A tryptophan on a loop, close to a run of acidic residues, is the landmark of this site on a PepSY-like domain-containing protein from Corallibacter sp. The binder is a 76-residue helical miniprotein. All structures and binding outcomes here are computed, with nothing measured.

Target: MKKQVLIFAATICIAISGQSQDLAQNQVPSVILNTFNNSFPKASDIEWEMDGVLYNVDFEIGWNTDHEIWYNSQGVLVRHKEDITKDELPKVVMNRLKANFKGYAIDDIERMTDEDKISYKIELNTFTRQDLDVIIDQQGNLISKMLD

Starting binder: DRREAFRELRRLLKQLTREQRREVRKIVIQMRGSDLASPSERLDIIERHFERLKAQGVSQELADRIAELLYRIFGQ

Predicted complex (target, then binder):
Amino acid sequence: MKKQVLIFAATICIAISGQSQDLAQNQVPSVILNTFNNSFPKASDIEWEMDGVLYNVDFEIGWNTDHEIWYNSQGVLVRHKEDITKDELPKVVMNRLKANFKGYAIDDIERMTDEDKISYKIELNTFTRQDLDVIIDQQGNLISKMLD
Amino acid sequence: DRREAFRELRRLLKQLTREQRREVRKIVIQMRGSDLASPSERLDIIERHFERLKAQGVSQELADRIAELLYRIFGQ
């Protein structure tokens, strides 16, 4: 019992120590794999890893749309990050961008759903000033502004 | 035509890494227009993205071919 716990802990420590190796598909619980495959049958470039107690999957849809999902051990989706287009932004978010960031080009947009809370990470690029990453919630509130 | 250019672009994108495709995505975003920046500002940003694409290991020849295809698709 102690030897198996130690071996299991050593395996976790190796994964936590930043190995670039993803989880193999056979290391992912079947409830999670079934949920994922049913939800995203056209996913490509699929990579699994542990993130704490959560199972993280990074994948593509189409040629250029990145997704990242975190499942708990029961197969419940607890976080989702996905590339979206500016046409998918709520109007209130676009209005915040127009009010505060005129002169920046909108680049990548990532929608983050954390359980039932939605926020948007927006890359704002400029030639003459510092590039920015901003986070705006679904009500249009500026949550974070970071230099890129 | 644009459909043929699109098909060739998709074939070339399969040769790129995920990071390189992400850079191409950023170029396409700027070619389709911006709500906040002028056309000349977007052009400068497009050029910067092409330089990043080459810094990530895409050859000058492949970058030029991608640029040509993107111009045929979006360059109106």

The binder's second helix lays Arg18, Arg21, Arg22 and Arg25 against the target's acidic side chains, while binder Leu13, Val24 and Val28 touch target Trp63. The following loop reaches target Leu97, Lys98 and Gly103 to Ile106, and the third helix approaches target Asn125 to Phe127. Each mutant is compared with the baseline, the best design so far.

Versus the starting baseline, Leu13Ile/Gly33Leu is predicted to bind worse. Ile13 still touches target Trp63, and Leu33 adds packing on target Lys86 and Ile106, but binder Lys26 loses its salt bridge to target Asp108. That loss, or strain from replacing a flexible loop glycine, may outweigh the added packing.

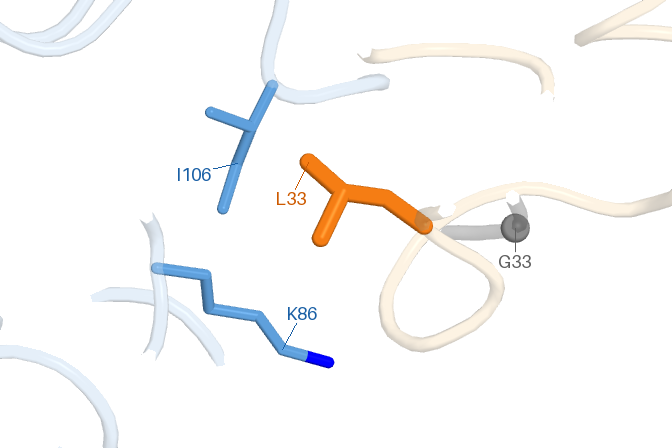
Gly33Leu beside target Lys86 and Ile106, with the old side chain gray, the new one orange and target residues blue. Throughout, dashed lines are the polar contacts of just the one model drawn; the text goes by what most predictions agree on, which may be fewer bonds.

When Ser34Asp/Ala37Val is introduced, the modelled complex is tighter. Asp34 rests against target Lys86, a favorable pairing of charges, where serine only grazed nearby residues. Val37 extends alanine's contact with target Ala105 to Gly103 and Tyr104. Either substitution could be responsible, and both enter the baseline.

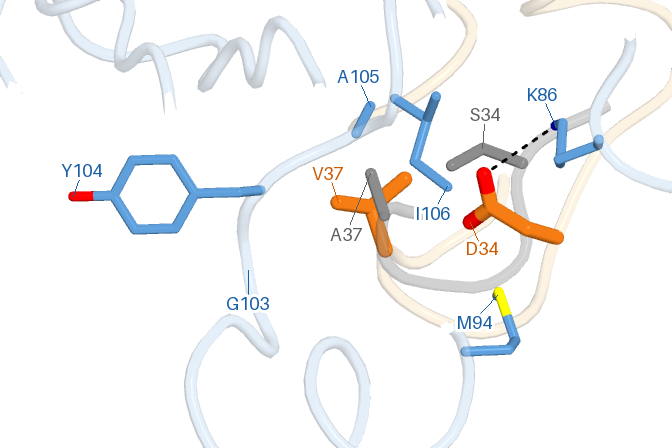
Ala37Val and Ser34Asp with target Lys86, Met94 and Gly103 to Ile106.

The Arg18Tyr/Asp35Ile/Leu36Ile mutant is expected to be a much weaker binder than the baseline. It has no reliable placement, so only the old contacts can guide us. Arg18 forms salt bridges with target Asp58, Glu60 and Asp66, and Asp35 with target Lys98, which neutral replacements cannot do. Leu36 sits among target Met94, Leu97 and Ile106, where isoleucine's shape may fit poorly.

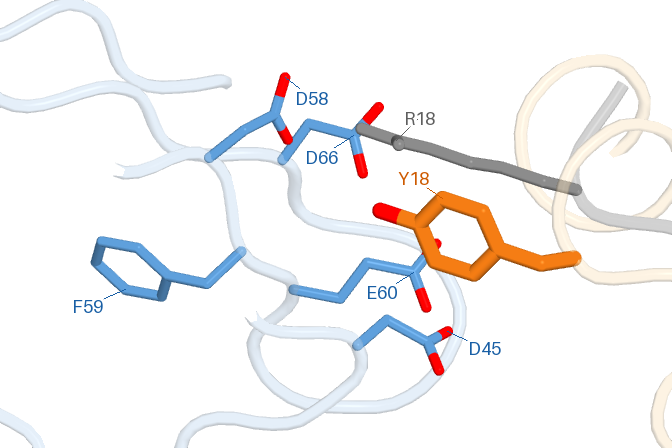
Arg18Tyr laid onto the earlier design's pose, with target Asp45, Asp58, Phe59, Glu60 and Asp66.

For Leu13Arg/Arg25Ala/Gly33Tyr, predicted affinity declines steeply, and no dependable complex emerges. Alanine cannot replace Arg25's salt bridge to target Asp108 or its hydrogen bond to the backbone of target Ile84. The mutant also puts a charge beside target Trp63 and a ring in place of the loop glycine, so blame is hard to assign.

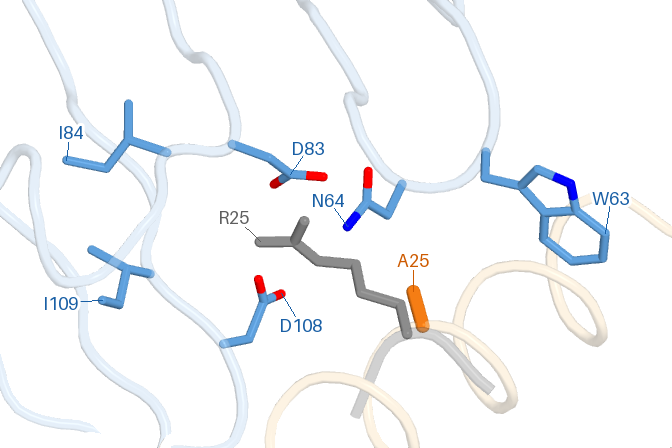
Arg25Ala with target Trp63, Asn64, Asp83, Ile84, Asp108 and Ile109.

Val24Leu/Val28Ile is computed to be detrimental. Both larger side chains still touch target Trp63, but the binder's third helix loses contacts with target Thr126 and Phe127. Extra bulk on the second helix may shift the binder's seating.

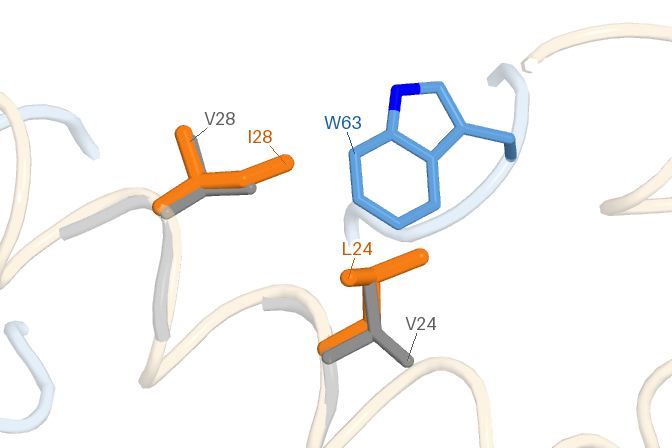
Val28Ile and Val24Leu around target Trp63.

Versus the baseline, Arg21Lys/Val37Leu is predicted to bind far worse. Lys21 keeps the salt bridge to target Glu60 but loses Arg21's links to target Asp45 and the Trp63 backbone, plausibly because one amino group cannot span as many partners as a guanidinium. Leu37 keeps valine's partners, although neighboring Leu36 leaves target Leu97.

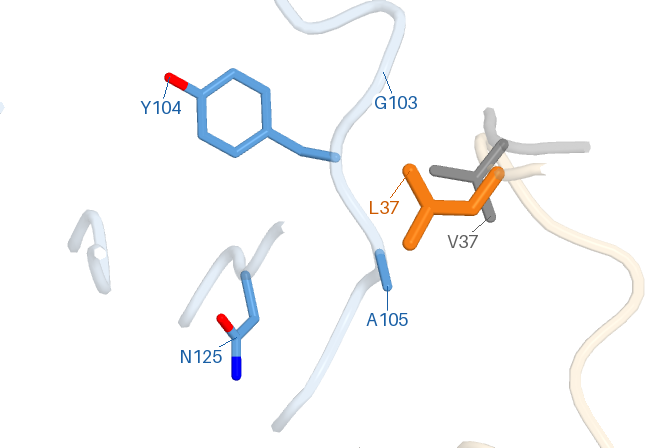
Val37Leu with target Gly103, Tyr104, Ala105 and Asn125.

With Lys26Arg/Asp35Gln/Leu36Met, the modelled complex is weaker. Arg26 gains a salt bridge to target Asp108, but Gln35 loses the one to target Lys98. Met36 keeps only target Lys98 and Ile106, giving up Met94, Leu97, Tyr104 and a backbone hydrogen bond to Gly103. The loop's losses seem to outweigh the helix's gain.

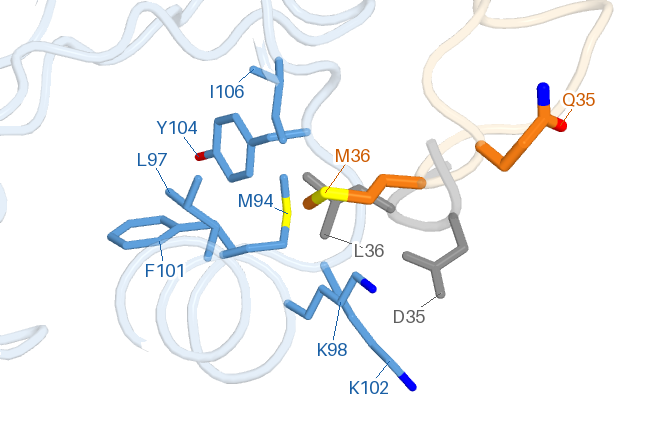
Leu36Met and Asp35Gln with target Met94, Leu97, Lys98, Phe101, Lys102, Tyr104 and Ile106.

The Asp1Ser/Asp35Pro/Asp44Met/Arg48Met mutant is probably a stronger binder than the baseline, by prediction. Pro35 trades a salt bridge for packing on target Lys86, Met94 and Lys98, and may stiffen the loop. Met44 offers target Phe127 a nonpolar neighbor in place of a charge. Met48 gives up arginine's hydrogen bonds to target Asn125 through Phex127's backbone, and Ser1 makes no lasting contact. None is tested alone, and all four are carried forward.

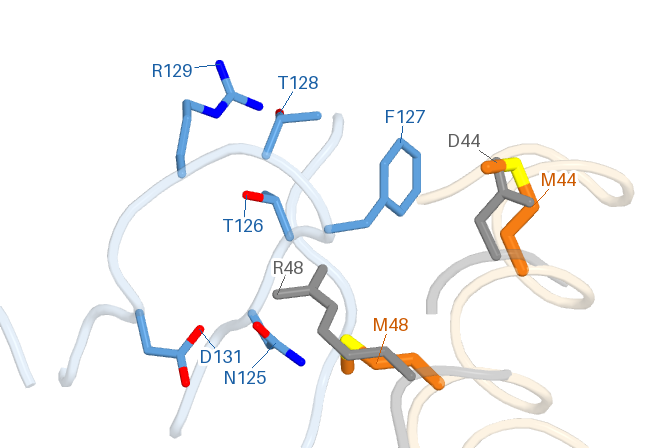
Arg48Met and Asp44Met with target Asn125 to Arg129 and Asp131.

For Lys26Tyr/Met48Ser/Arg52Glu, predicted affinity falls sharply. Tyr26 still touches target Asp107, and positions 48 and 52 lose only glancing contacts. Elsewhere, binder Arg22 leaves target Asp66 and Arg21 loses its bond to the target Trp63 backbone. Removing two positive charges and adding a negative one probably suits this acidic surface poorly.

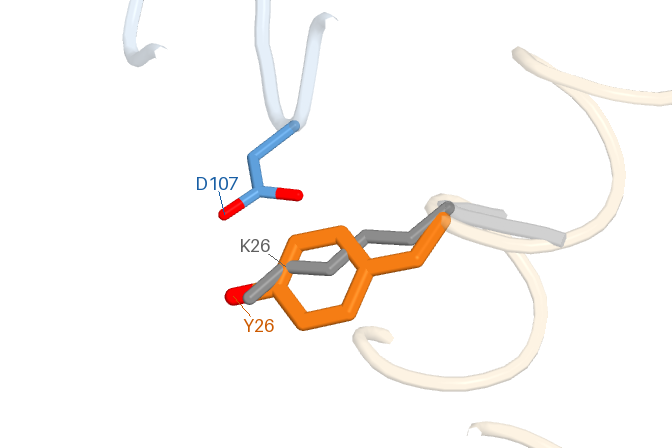
Lys26Tyr beside target Asp107.

Ile29Ala/Ile45His/Arg52Asn/Gln56Met is computed to be roughly inconsequential, and the baseline stays. Ala29 gives up packing on target Ile106 but gains a backbone hydrogen bond to target Lys86. His45 adds target Asn125 and Thr126 to isoleucine's partners, Ala105 and Phe127, while Asn52 and Met56 make no lasting contact. Gains and losses may cancel.

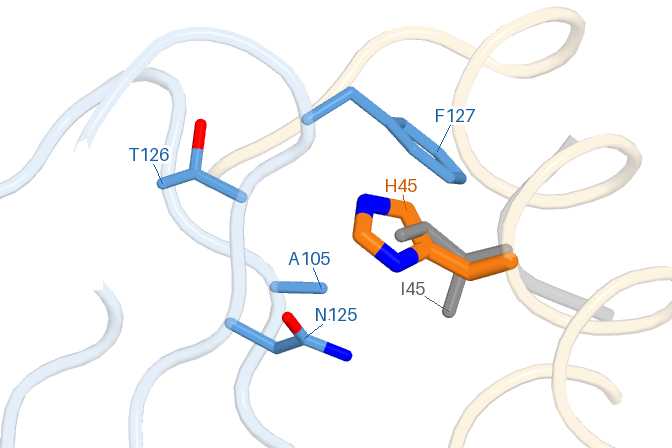
Ile45His with target Ala105, Asn125, Thr126 and Phe127.

Versus the baseline, Leu13Ala/Arg22Lys/Arg25Tyr/Met44Gln is predicted to bind much worse, with no trustworthy pose. In the baseline, Arg22 and Arg25 both bridge to target Asp83 and Asp108, a network that lysine and tyrosine are unlikely to reproduce. Ala13 and Gln44 also offer less nonpolar surface to target Trp63 and Phe127.

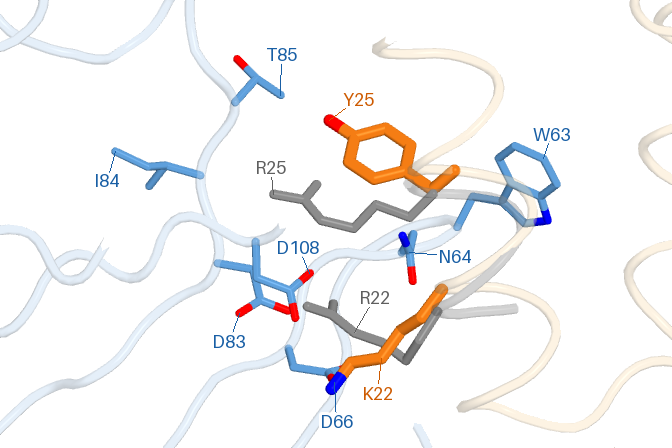
Arg25Tyr and Arg22Lys with target Trp63, Asn64, Asp66, Asp83, Ile84, Thr85 and Asp108.

When Arg22Phe/Ile45Thr is introduced, the predicted complex is far weaker and its arrangement uncertain. Phenylalanine cannot pair with target Asp66, Asp83 and Asp108 as Arg22 does. Threonine also brings less bulk than Ile45 to target Ala105 and Phe127, so both may contribute.

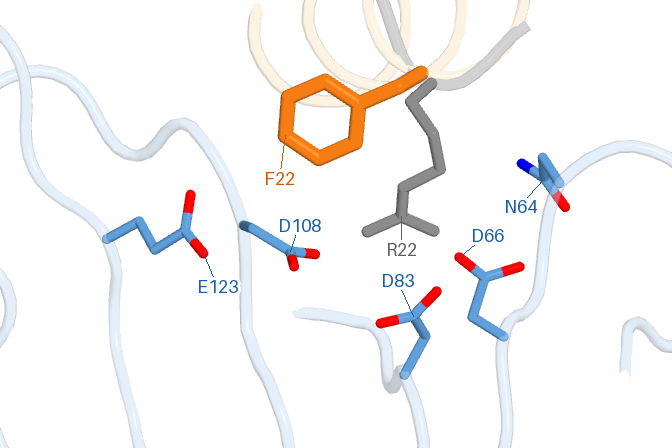
Arg22Phe laid onto the earlier design's pose, with target Asn64, Asp66, Asp83, Asp108 and Glu123.

The Arg32Tyr/Leu36Phe/Val37Ser mutant is expected to be much the weaker binder, and the model cannot settle its position. Arg32 only brushes target Lys86, so suspicion falls on the loop. Phe36 may crowd leucine's place among target Leu97, Lys98 and Ile106, and Ser37 has less to pack against target Gly103 to Ala105.

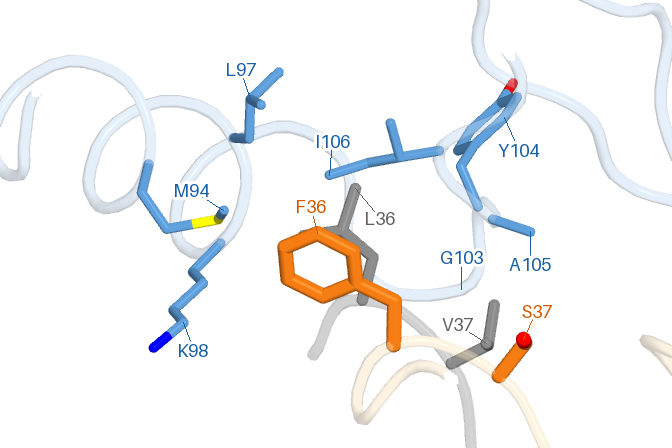
Leu36Phe and Val37Ser with target Met94, Leu97, Lys98 and Gly103 to Ile106.

For Arg18Tyr/Ile29Val/Ile45Met/Met48Thr, predicted affinity drops heavily, leaving no credible pose. Tyr18 again removes the charge that pairs with target Asp58 and Asp66. That is a plausible cause, but the other substitutions also alter side chains facing target Ile106, Ala105 and Phe127.

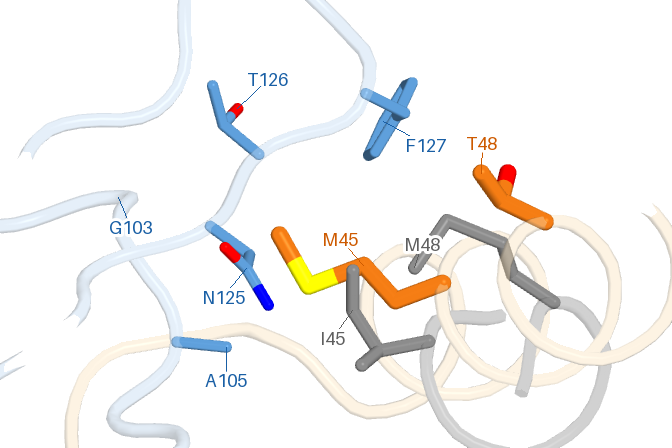
Ile45Met and Met48Thr with target Gly103, Ala105, Asn125, Thr126 and Phe127.

Arg21Lys/Pro35Met/Leu36Ile/Val37Asp is computed to be strongly detrimental, with no convincing placement. It changes three consecutive loop residues that pack on the target from Met94 to Ile106, and puts a charge where valine lies against target Ala105. Lys21, which faces target Glu60, and Ile36 each appear in an earlier mutant that fared badly, though never alone.

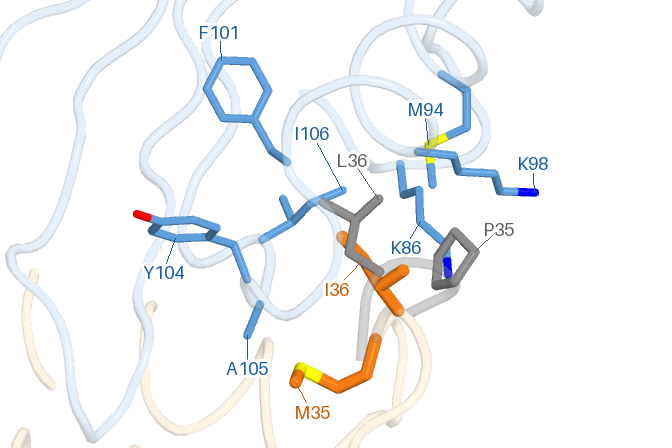
Leu36Ile and Pro35Met with target Lys86, Met94, Lys98, Phe101 and Tyr104 to Ile106.

Versus the baseline, Leu9Ile/Arg10Ala/Ile45Phe is predicted to bind better and is kept. Phe45 reaches target Asn125 and Thr126 as well as Ala105 and Phe127. Histidine reached the same residues without a net gain in its mutant, so the more hydrophobic ring may matter. Ile9 makes no lasting contact and Ala10 only grazes target Trp63, leaving Phe45 the likeliest, though unproven, source.

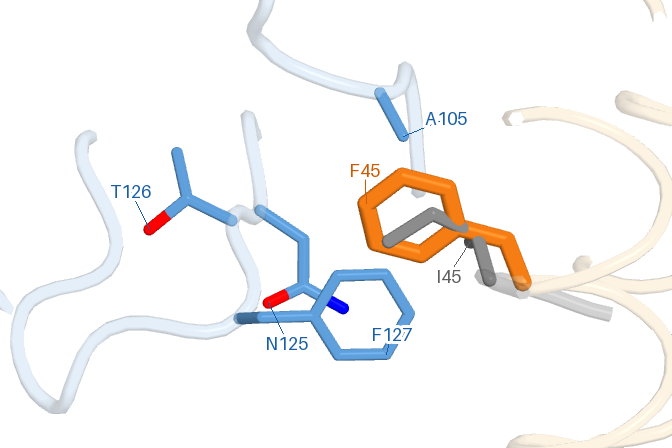
Ile45Phe with target Ala105, Asn125, Thr126 and Phe127.

This last mutant is the best design overall, predicted to bind far better than the start through a confidently modelled interface. It carries Asp1Ser/Leu9Ile/Arg10Ala/Ser34Asp/Asp35Pro/Ala37Val/Asp44Met/Ile45Phe/Arg48Met.

Final binder: SRREAFREIARLLKQLTREQRREVRKIVIQMRGDPLVSPSERLMFIEMHFERLKAQGVSQELADRIAELLYRIFGQ

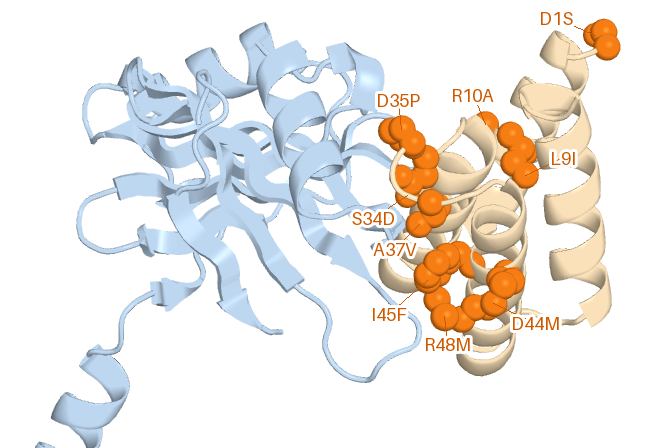
The final complex, with the target pale blue, the binder pale orange and side chains that differ from the start as orange spheres.

The predictions favor arginines at binder positions 18, 21, 22 and 25, each reaching several partners among target Asp45, Asp58, Glu60, Asp66, Asp83 and Asp108. Around target Trp63 they favor modest aliphatic side chains, Leu13 and Val24. In the binder's loop they favor Gly33 and Asp34, then Pro35, Leu36 and Val37 fitted to the target's Met94 to Ile106 surface. Against target Phe127 they favor nonpolar Met44, Phe45 and Met48.

Although no substitution is tested alone, the predictions argue against replacing the four arginines, even with lysine, adding negative charge near the acidic surface, enlarging the valines beside target Trp63, or reshaping binder Leu36 and Val37.